Q: A tryptophan sits in a loop of our target, a winged helix-turn-helix transcriptional regulator from the Terrabacteria group. How does this 93-residue minibinder meet it?

Target: MDESLRAVADPTRRAILRLVRDGELPAGEIAMHFPSISRPAVSQHLRVLTDAGLVDVRPQGNRRLYRWRREGLRDAAAFVDELWSDRLARLKAAAEREEWPERGRAARAHERSSKKERRR

Starting binder: MIKYVKRMFEAMKDLVAGKISKEELKKRFDEVLKEVPEEEREEVLNEFWDWLILDGLLIPLMSALGSNSKEEIKKAIKAFDIALKELDKEENQ

Co-folded model of the target and the binder:
Amino acid sequence: MDESLRAVADPTRRAILRLVRDGELPAGEIAMHFPSISRPAVSQHLRVLTDAGLVDVRPQGNRRLYRWRREGLRDAAAFVDELWSDRLARLKAAAEREEWPERGRAARAHERSSKKERRR
Amino acid sequence: MIKYVKRMFEAMKDLVAGKISKEELKKRFDEVLKEVPEEEREEVLNEFWDWLILDGLLIPLMSALGSNSKEEIKKAIKAFDIALKELDKEENQ
Repeated sequence: MDESLRAVADPTRRAILRLVRDGELPAGEIAMHFPSISRPAVSQHLRVLTDAGLVDVRPQGNRRLYRWRREGLRDAAAFVDELWSDRLARLKAAAEREEWPERGRAARAHERSSKKERRR
Repeated sequence: MIKYVKRMFEAMKDLVAGKISKEELKKRFDEVLKEVPEEEREEVLNEFWDWLILDGLLIPLMSALGSNSKEEIKKAIKAFDIALKELDKEENQ
């Protein structure tokens, strides 16, 4: 919770997420939108977002493309879920609260929840 | 898509302001989603989350609801008002 929330508390990092919301961008193109800060500062923002699980990095030739990973705000989803749990459970589809799987486990957790029926 | 998110933000603003209960918030969200084709409902909820994050509403929301502070509530209401104006611009593009 704290790491993801700290990452989105910064207005520059939110602006980066807006840029990569609907498409992928390389770091150089992202940096062009922030001329008032240095390229190393932009790279550090991207690292903070990546380390928090809020941005995915996909290689394309010599470049790395950054895109918003929405699953990274699972802790914020749990907060709102406490307010109206029924709706968030359906939104998450996996709806498991006992163990919120890490990134790679989301697919497996979803399959296990569905597979309760397949124990037969 | 943006029009449904705006209605959800209006309901959240009313919750923070103390005008409606959590149960009424759930009811309003249900009403919005019933107007959405079933196959688009997940996308509407994703847009709601995206804008909640992008407009910087998570921290003010959590602070206002957690503290019951008049000042935190006023900050959260102002943040939602700004976000609703931004959504109006996005919808008209």

A: The binder's M12, L25, F29 and F48 gather around that tryptophan, W84, while its helices 3 and 4 cover neighbouring hydrophobic surface. All structures and outcomes here are computed, not measured. Each trial alters the binder and is compared with the current lead, initially this sequence.

Q: With W49F in helix 3, is predicted binding tightened or loosened?

A: Seemingly neither. The tryptophan lies against the target's A76, A77 and V80. The smaller phenylalanine keeps only V80 as the pose shifts, yet that appears to suffice. W49 stays.

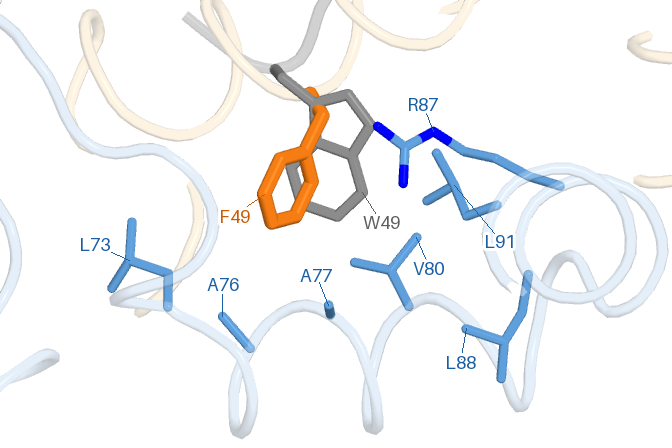
W49F near the target's A76, A77 and V80, with the old side chain gray, the new one orange and target residues blue. Dashes in these pictures mark polar contacts in a single prediction; the text counts only contacts that most of the models share.

Q: Is predicted binding stronger or weaker with I59V in helix 4?

A: About equal. Both side chains touch the target's L5, despite a shift in pose, so isoleucine's extra carbon seems dispensable. The current lead stands.

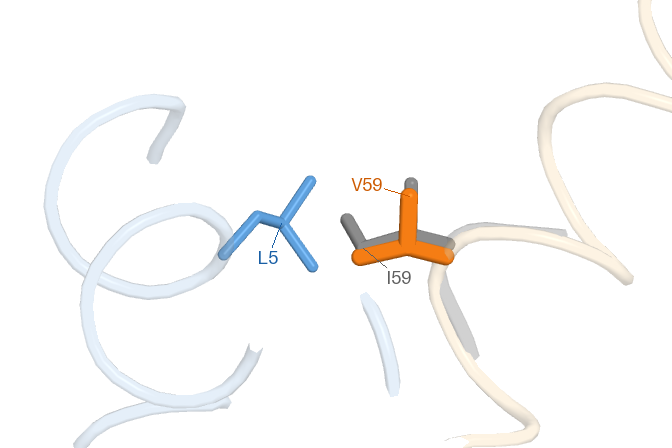
I59V beside the target's L5.

Q: Does the D50E variant, altered in helix 3, hold on as well as before?

A: No, it is predicted to hold less well. D50 forms salt bridges with the target's R21 and R70 and rests against W68. Glutamate gives no reliable pose. It keeps the charge but reaches farther, which suggests that length matters here. D50 stays.

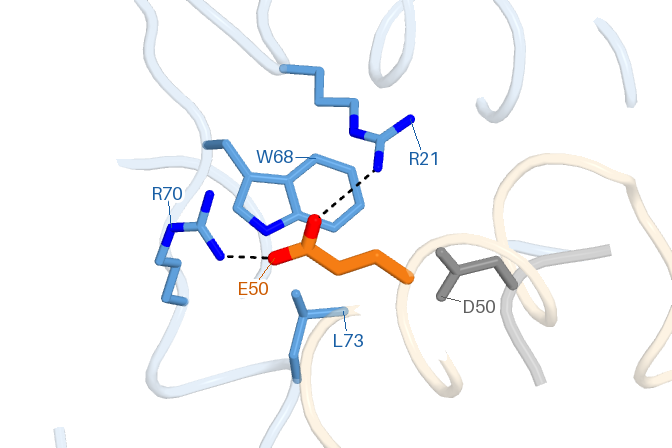
D50E among the target's R21, W68 and R70.

Q: Is K26Q, in helix 2, worse than the current lead?

A: No, it is predicted to be better, and is carried forward. The lysine only grazes the target's L83 and W84, and the neutral glutamine makes no lasting contact. The pose shifts, but the contacts don't explain the gain.

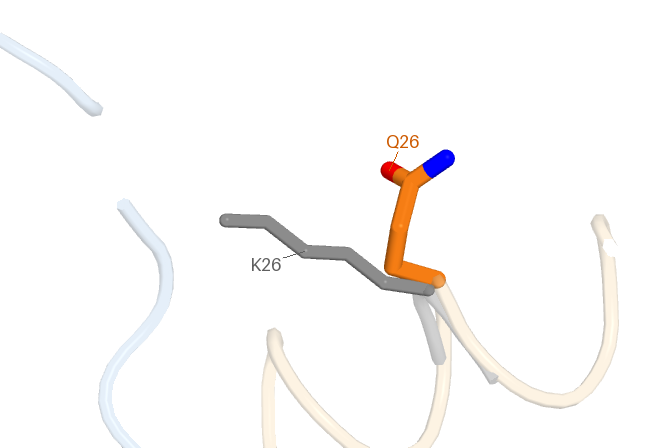
K26Q, with no target residue near enough to draw.

Q: Is S21G in a loop, with L54M in helix 3, a gain, a loss or neutral?

A: A large predicted loss, with no dependable pose. S21 has no regular contact, whereas L54 nestles against the target's L17, R18 and W68, and its backbone hydrogen-bonds to R14. Methionine may fit poorly, or glycine may loosen the loop. Neither is kept.

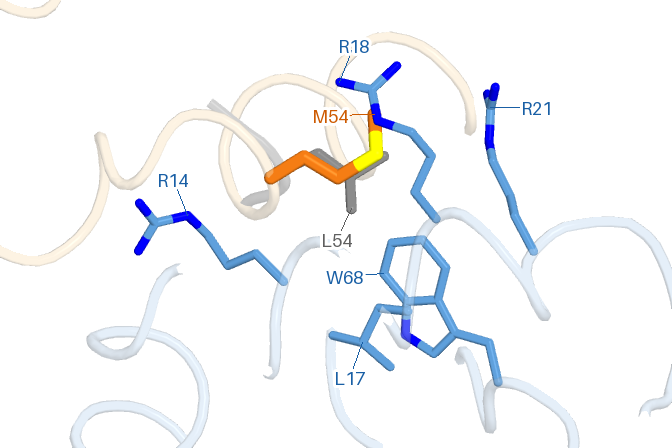
L54M among the target's R14, L17, R18 and W68.

Q: Does I53N, in helix 3, compromise binding?

A: Yes, severely, in the prediction. I53 sits against the target's V8, W68 and L73, and asparagine yields no convincing pose. Its polar amide probably gives up water without finding partners on this greasy patch. I53 stays.

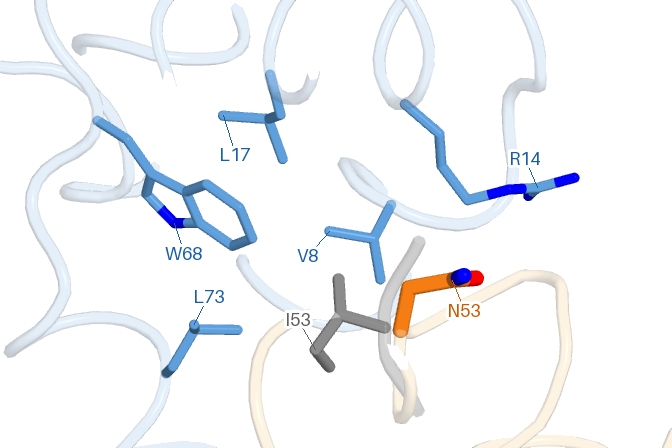
I53N facing the target's V8, W68 and L73.

Q: Do E47L and L54V together, both in helix 3, tighten or loosen binding?

A: They are predicted to loosen it greatly, leaving the pose uncertain. Leucine cannot reproduce E47's salt bridge to the target's R21, and the shorter valine may not fill L54's place against L17, R18 and W68. Either could be responsible, and both are dropped.

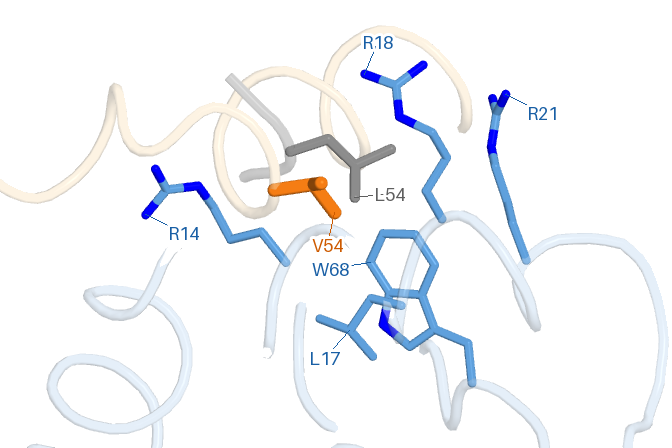
L54V near the target's L17, R18 and W68.

Q: Stronger or weaker with D55N, at the end of helix 3?

A: Stronger, as modelled, and it joins the current lead. The aspartate brushes the target's R14 and R18, the asparagine only R14. Removing an acid near arginines is not an obvious benefit, but the pose shifts and brings the binder's L52 onto the target's V80, which may help.

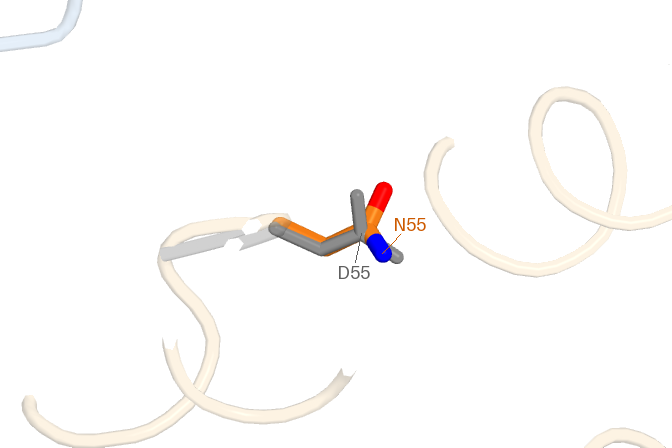
D55N, with no target residue within drawing range.

Q: Does the binder hold on as well with E42K, early in helix 3?

A: Yes, just as well, by prediction. Neither side chain engages the target consistently, which may be why reversing the charge is tolerated. In the shifted pose, the binder's K22 leaves the target's E82 and L83, and W49 leaves A76. E42 stays.

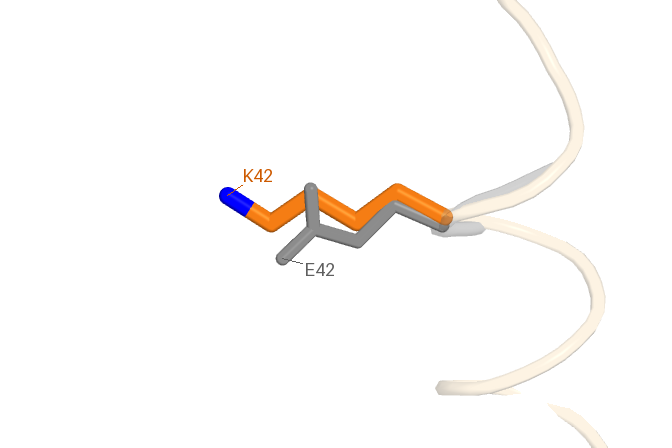
E42K, with no target residue close enough to show.

Q: Is E42Y worse than the current lead?

A: No, it is predicted to be equivalent. Unlike glutamate, tyrosine reaches the target's A95. The pose moves, putting the binder's F29 and L33 on the target's L88 and pairing D30 with R87. However, the binder's L52 and L58 leave V80 and A76 respectively, so gains and losses may cancel. It is not kept.

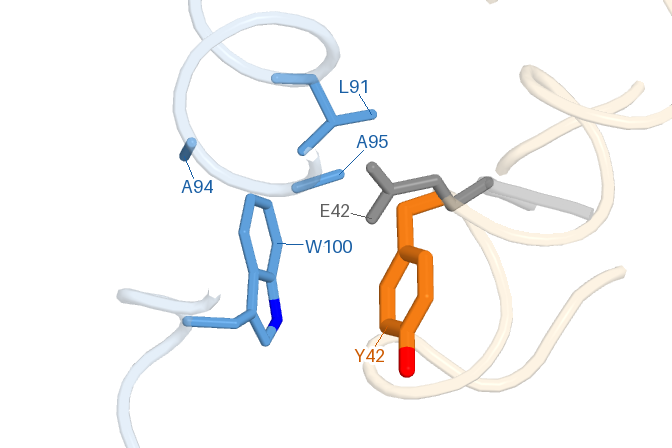
E42Y near the target's L91, A95 and W100.

Q: Gain, loss or neutral for L25Y in helix 2 with G56S in the loop after helix 3?

A: A heavy predicted loss, without a trustworthy pose. L25 rests on the target's L83, and G56 skims R14. Tyrosine could crowd the interface, or serine could strain a turn that suits glycine. The trial cannot separate these, and both are discarded.

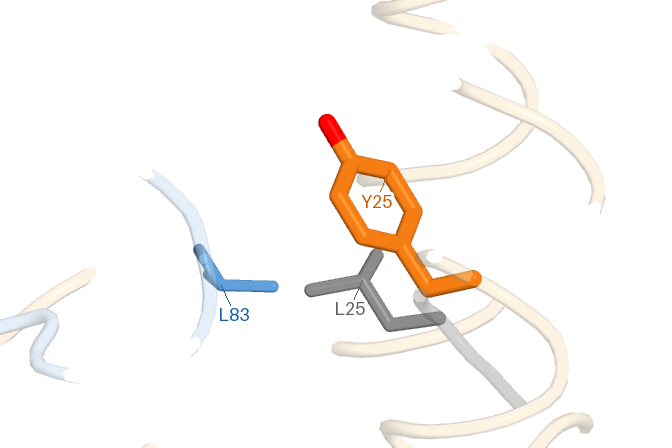
L25Y beside the target's L83.

Q: Does N46S, in helix 3, compromise binding?

A: No, it is expected to match the current lead. Neither polar side chain makes a persistent target contact, so little seems at stake. N46 stays.

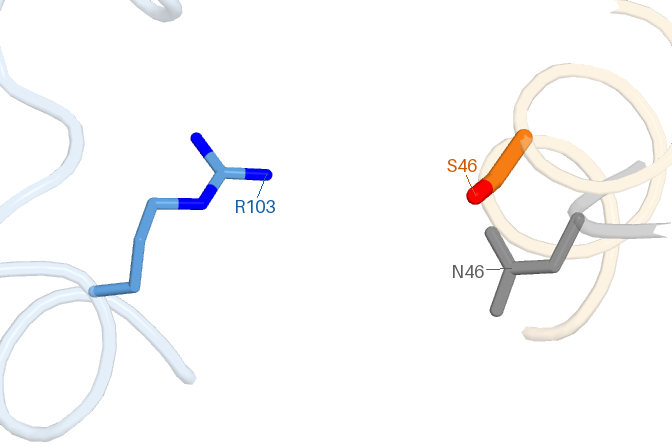
N46S with the target's R103.

Q: With L58M in helix 4, is binding tightened or loosened?

A: Loosened, by the look of the prediction. Leucine spans the target's L5 and A76, while methionine keeps only A76. As the pose shifts, the binder's W49 also leaves A76 and L52 leaves V80. The branched shape probably seats this region better, and L58 stays.

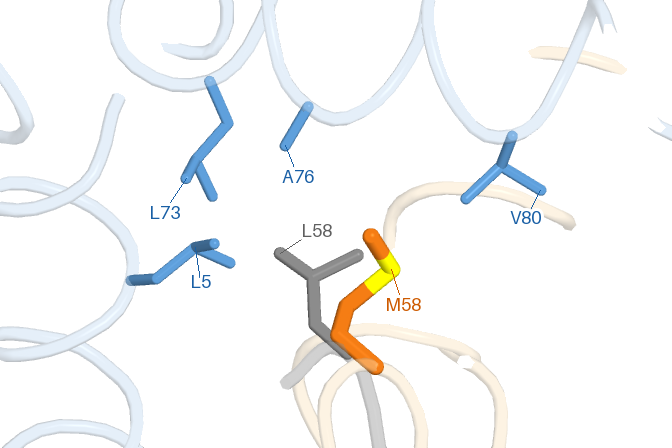
L58M near the target's L5 and A76.

Q: Stronger or weaker with K22R in helix 2?

A: Neither; predicted binding is about equal. Lysine hydrogen-bonds to the backbone of the target's E82 and touches L83. Arginine lies against L88 in a shifted pose, apparently an even exchange. K22 stays.

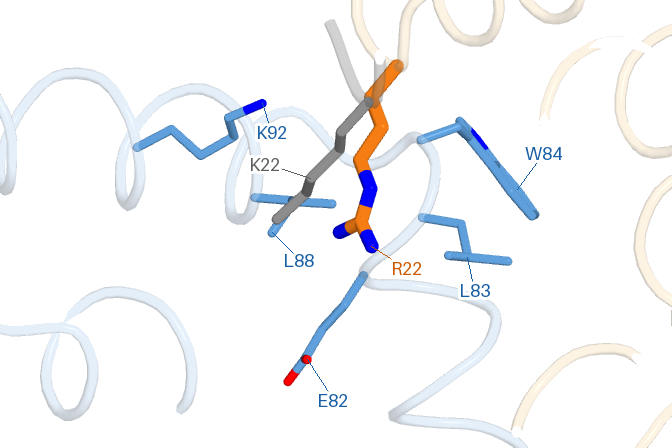
K22R near the target's E82, L83 and L88.

Q: Does the E42I variant hold on as well as before?

A: Yes, equally well in the model. Isoleucine reaches the target's A95, which glutamate does not, but the pose shifts and the binder's W49 and L58 both leave A76. As with tyrosine, the new contact brings no net benefit, so E42 remains.

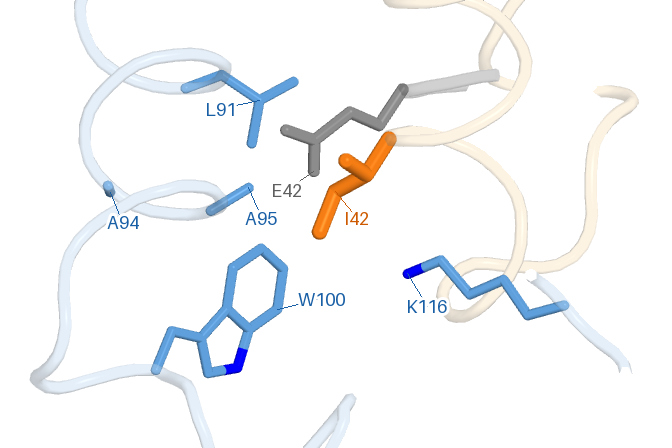
E42I near the target's L91, A95 and W100.

Q: Is L45K with W49F, both in helix 3, worse than the current lead?

A: No, it is predicted to be better, and both are carried forward. Lysine preserves leucine's contact with the target's W84, plausibly through its hydrocarbon stem. Phenylalanine keeps tryptophan's contacts with A76, A77 and V80 and adds L73. The pose shifts, parting the binder's L25 from L83 and L52 from V80. W49F alone was neutral in the starting design and L45K is untested alone, so neither can take the credit.

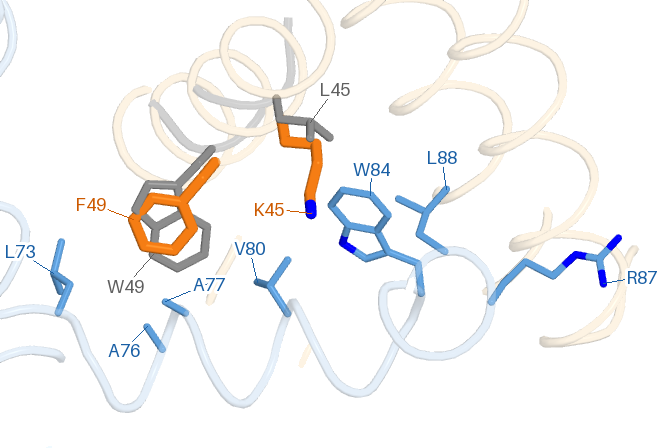
L45K and W49F with the target's L73, A76, A77, V80 and W84.

Q: Gain, loss or neutral for K45I in helix 3 with L65F in helix 4?

A: A predicted loss. Isoleucine still touches the target's W84, and phenylalanine adds L83 to leucine's contact with F79, but the pose shifts and the binder's F49 leaves A76. The lost charge or the added bulk could be the cause. Neither replacement is kept.

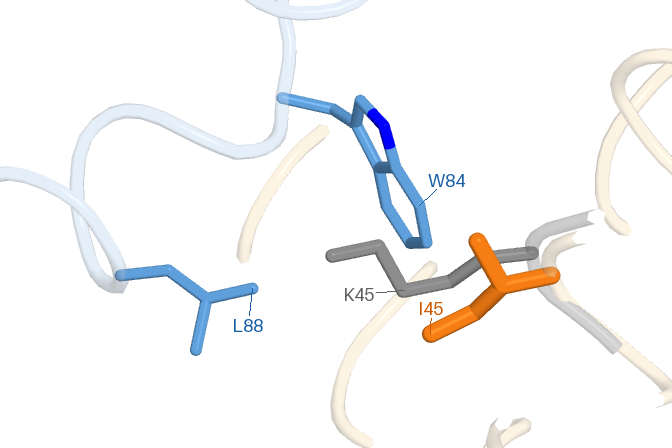
K45I beside the target's W84 and L88.

Q: Does M62F, in helix 4, compromise binding?

A: No, it is a predicted improvement, and is kept. By now M62 has lost its starting contacts with the target's L5 and F79. Phenylalanine meets both, probably because its broad, rigid ring fills the space better. Elsewhere, the binder's K22 gains a salt bridge to the target's E82, while Q26 hydrogen-bonds to that residue's backbone and touches L83.

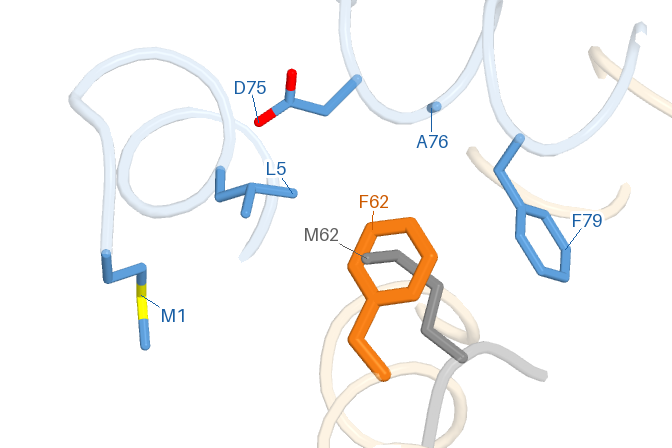
M62F near the target's L5 and F79.

Q: Which design comes out best overall?

A: The one carrying K26Q, L45K, W49F, D55N and M62F. It is predicted to bind far better than the start, with a confidently modelled interface.

Final binder: MIKYVKRMFEAMKDLVAGKISKEELQKRFDEVLKEVPEEEREEVKNEFFDWLILNGLLIPLFSALGSNSKEEIKKAIKAFDIALKELDKEENQ

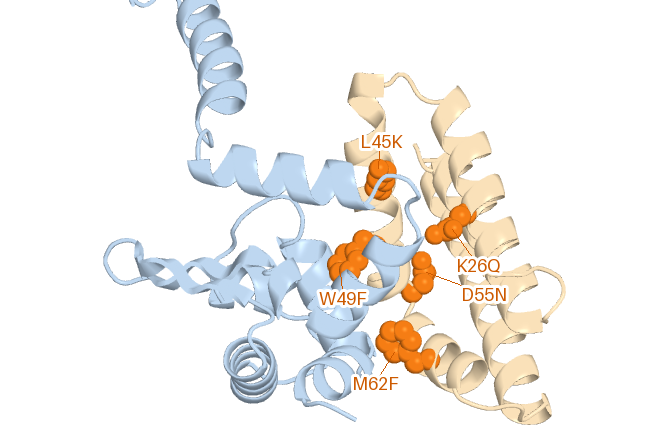
The final complex, with the target pale blue, the binder pale orange and side chains differing from the start as orange spheres.

Q: What does this target want from a binder?

A: The predictions favor broad hydrophobic coverage with charged partners at its edges. The binder's M8, F29, L33, F48 and K45 surround the target's W84, with K45 also pairing with D86. An aromatic ring at binder position 49 covers the target's L73, A76, A77 and V80. Leucine at 58 and phenylalanine at 62 suit the surface formed by the target's L5, A76 and F79, while the binder's I53 and L54 lie against W68.

Among the binder's polar residues, the short acid D50 pairs with the target's R21 and R70, and E47 also meets R21. Neutral amides are favored at 26 and 55, for less clear reasons. Binder positions 22, 42, 46 and 59 tolerate the replacements tried.

The predictions argue against a polar amide at 53, a longer acid at 50 and methionine at 58. Replacing the binder's L25, E47, L54 or G56 also looks risky, though that evidence comes only from paired replacements.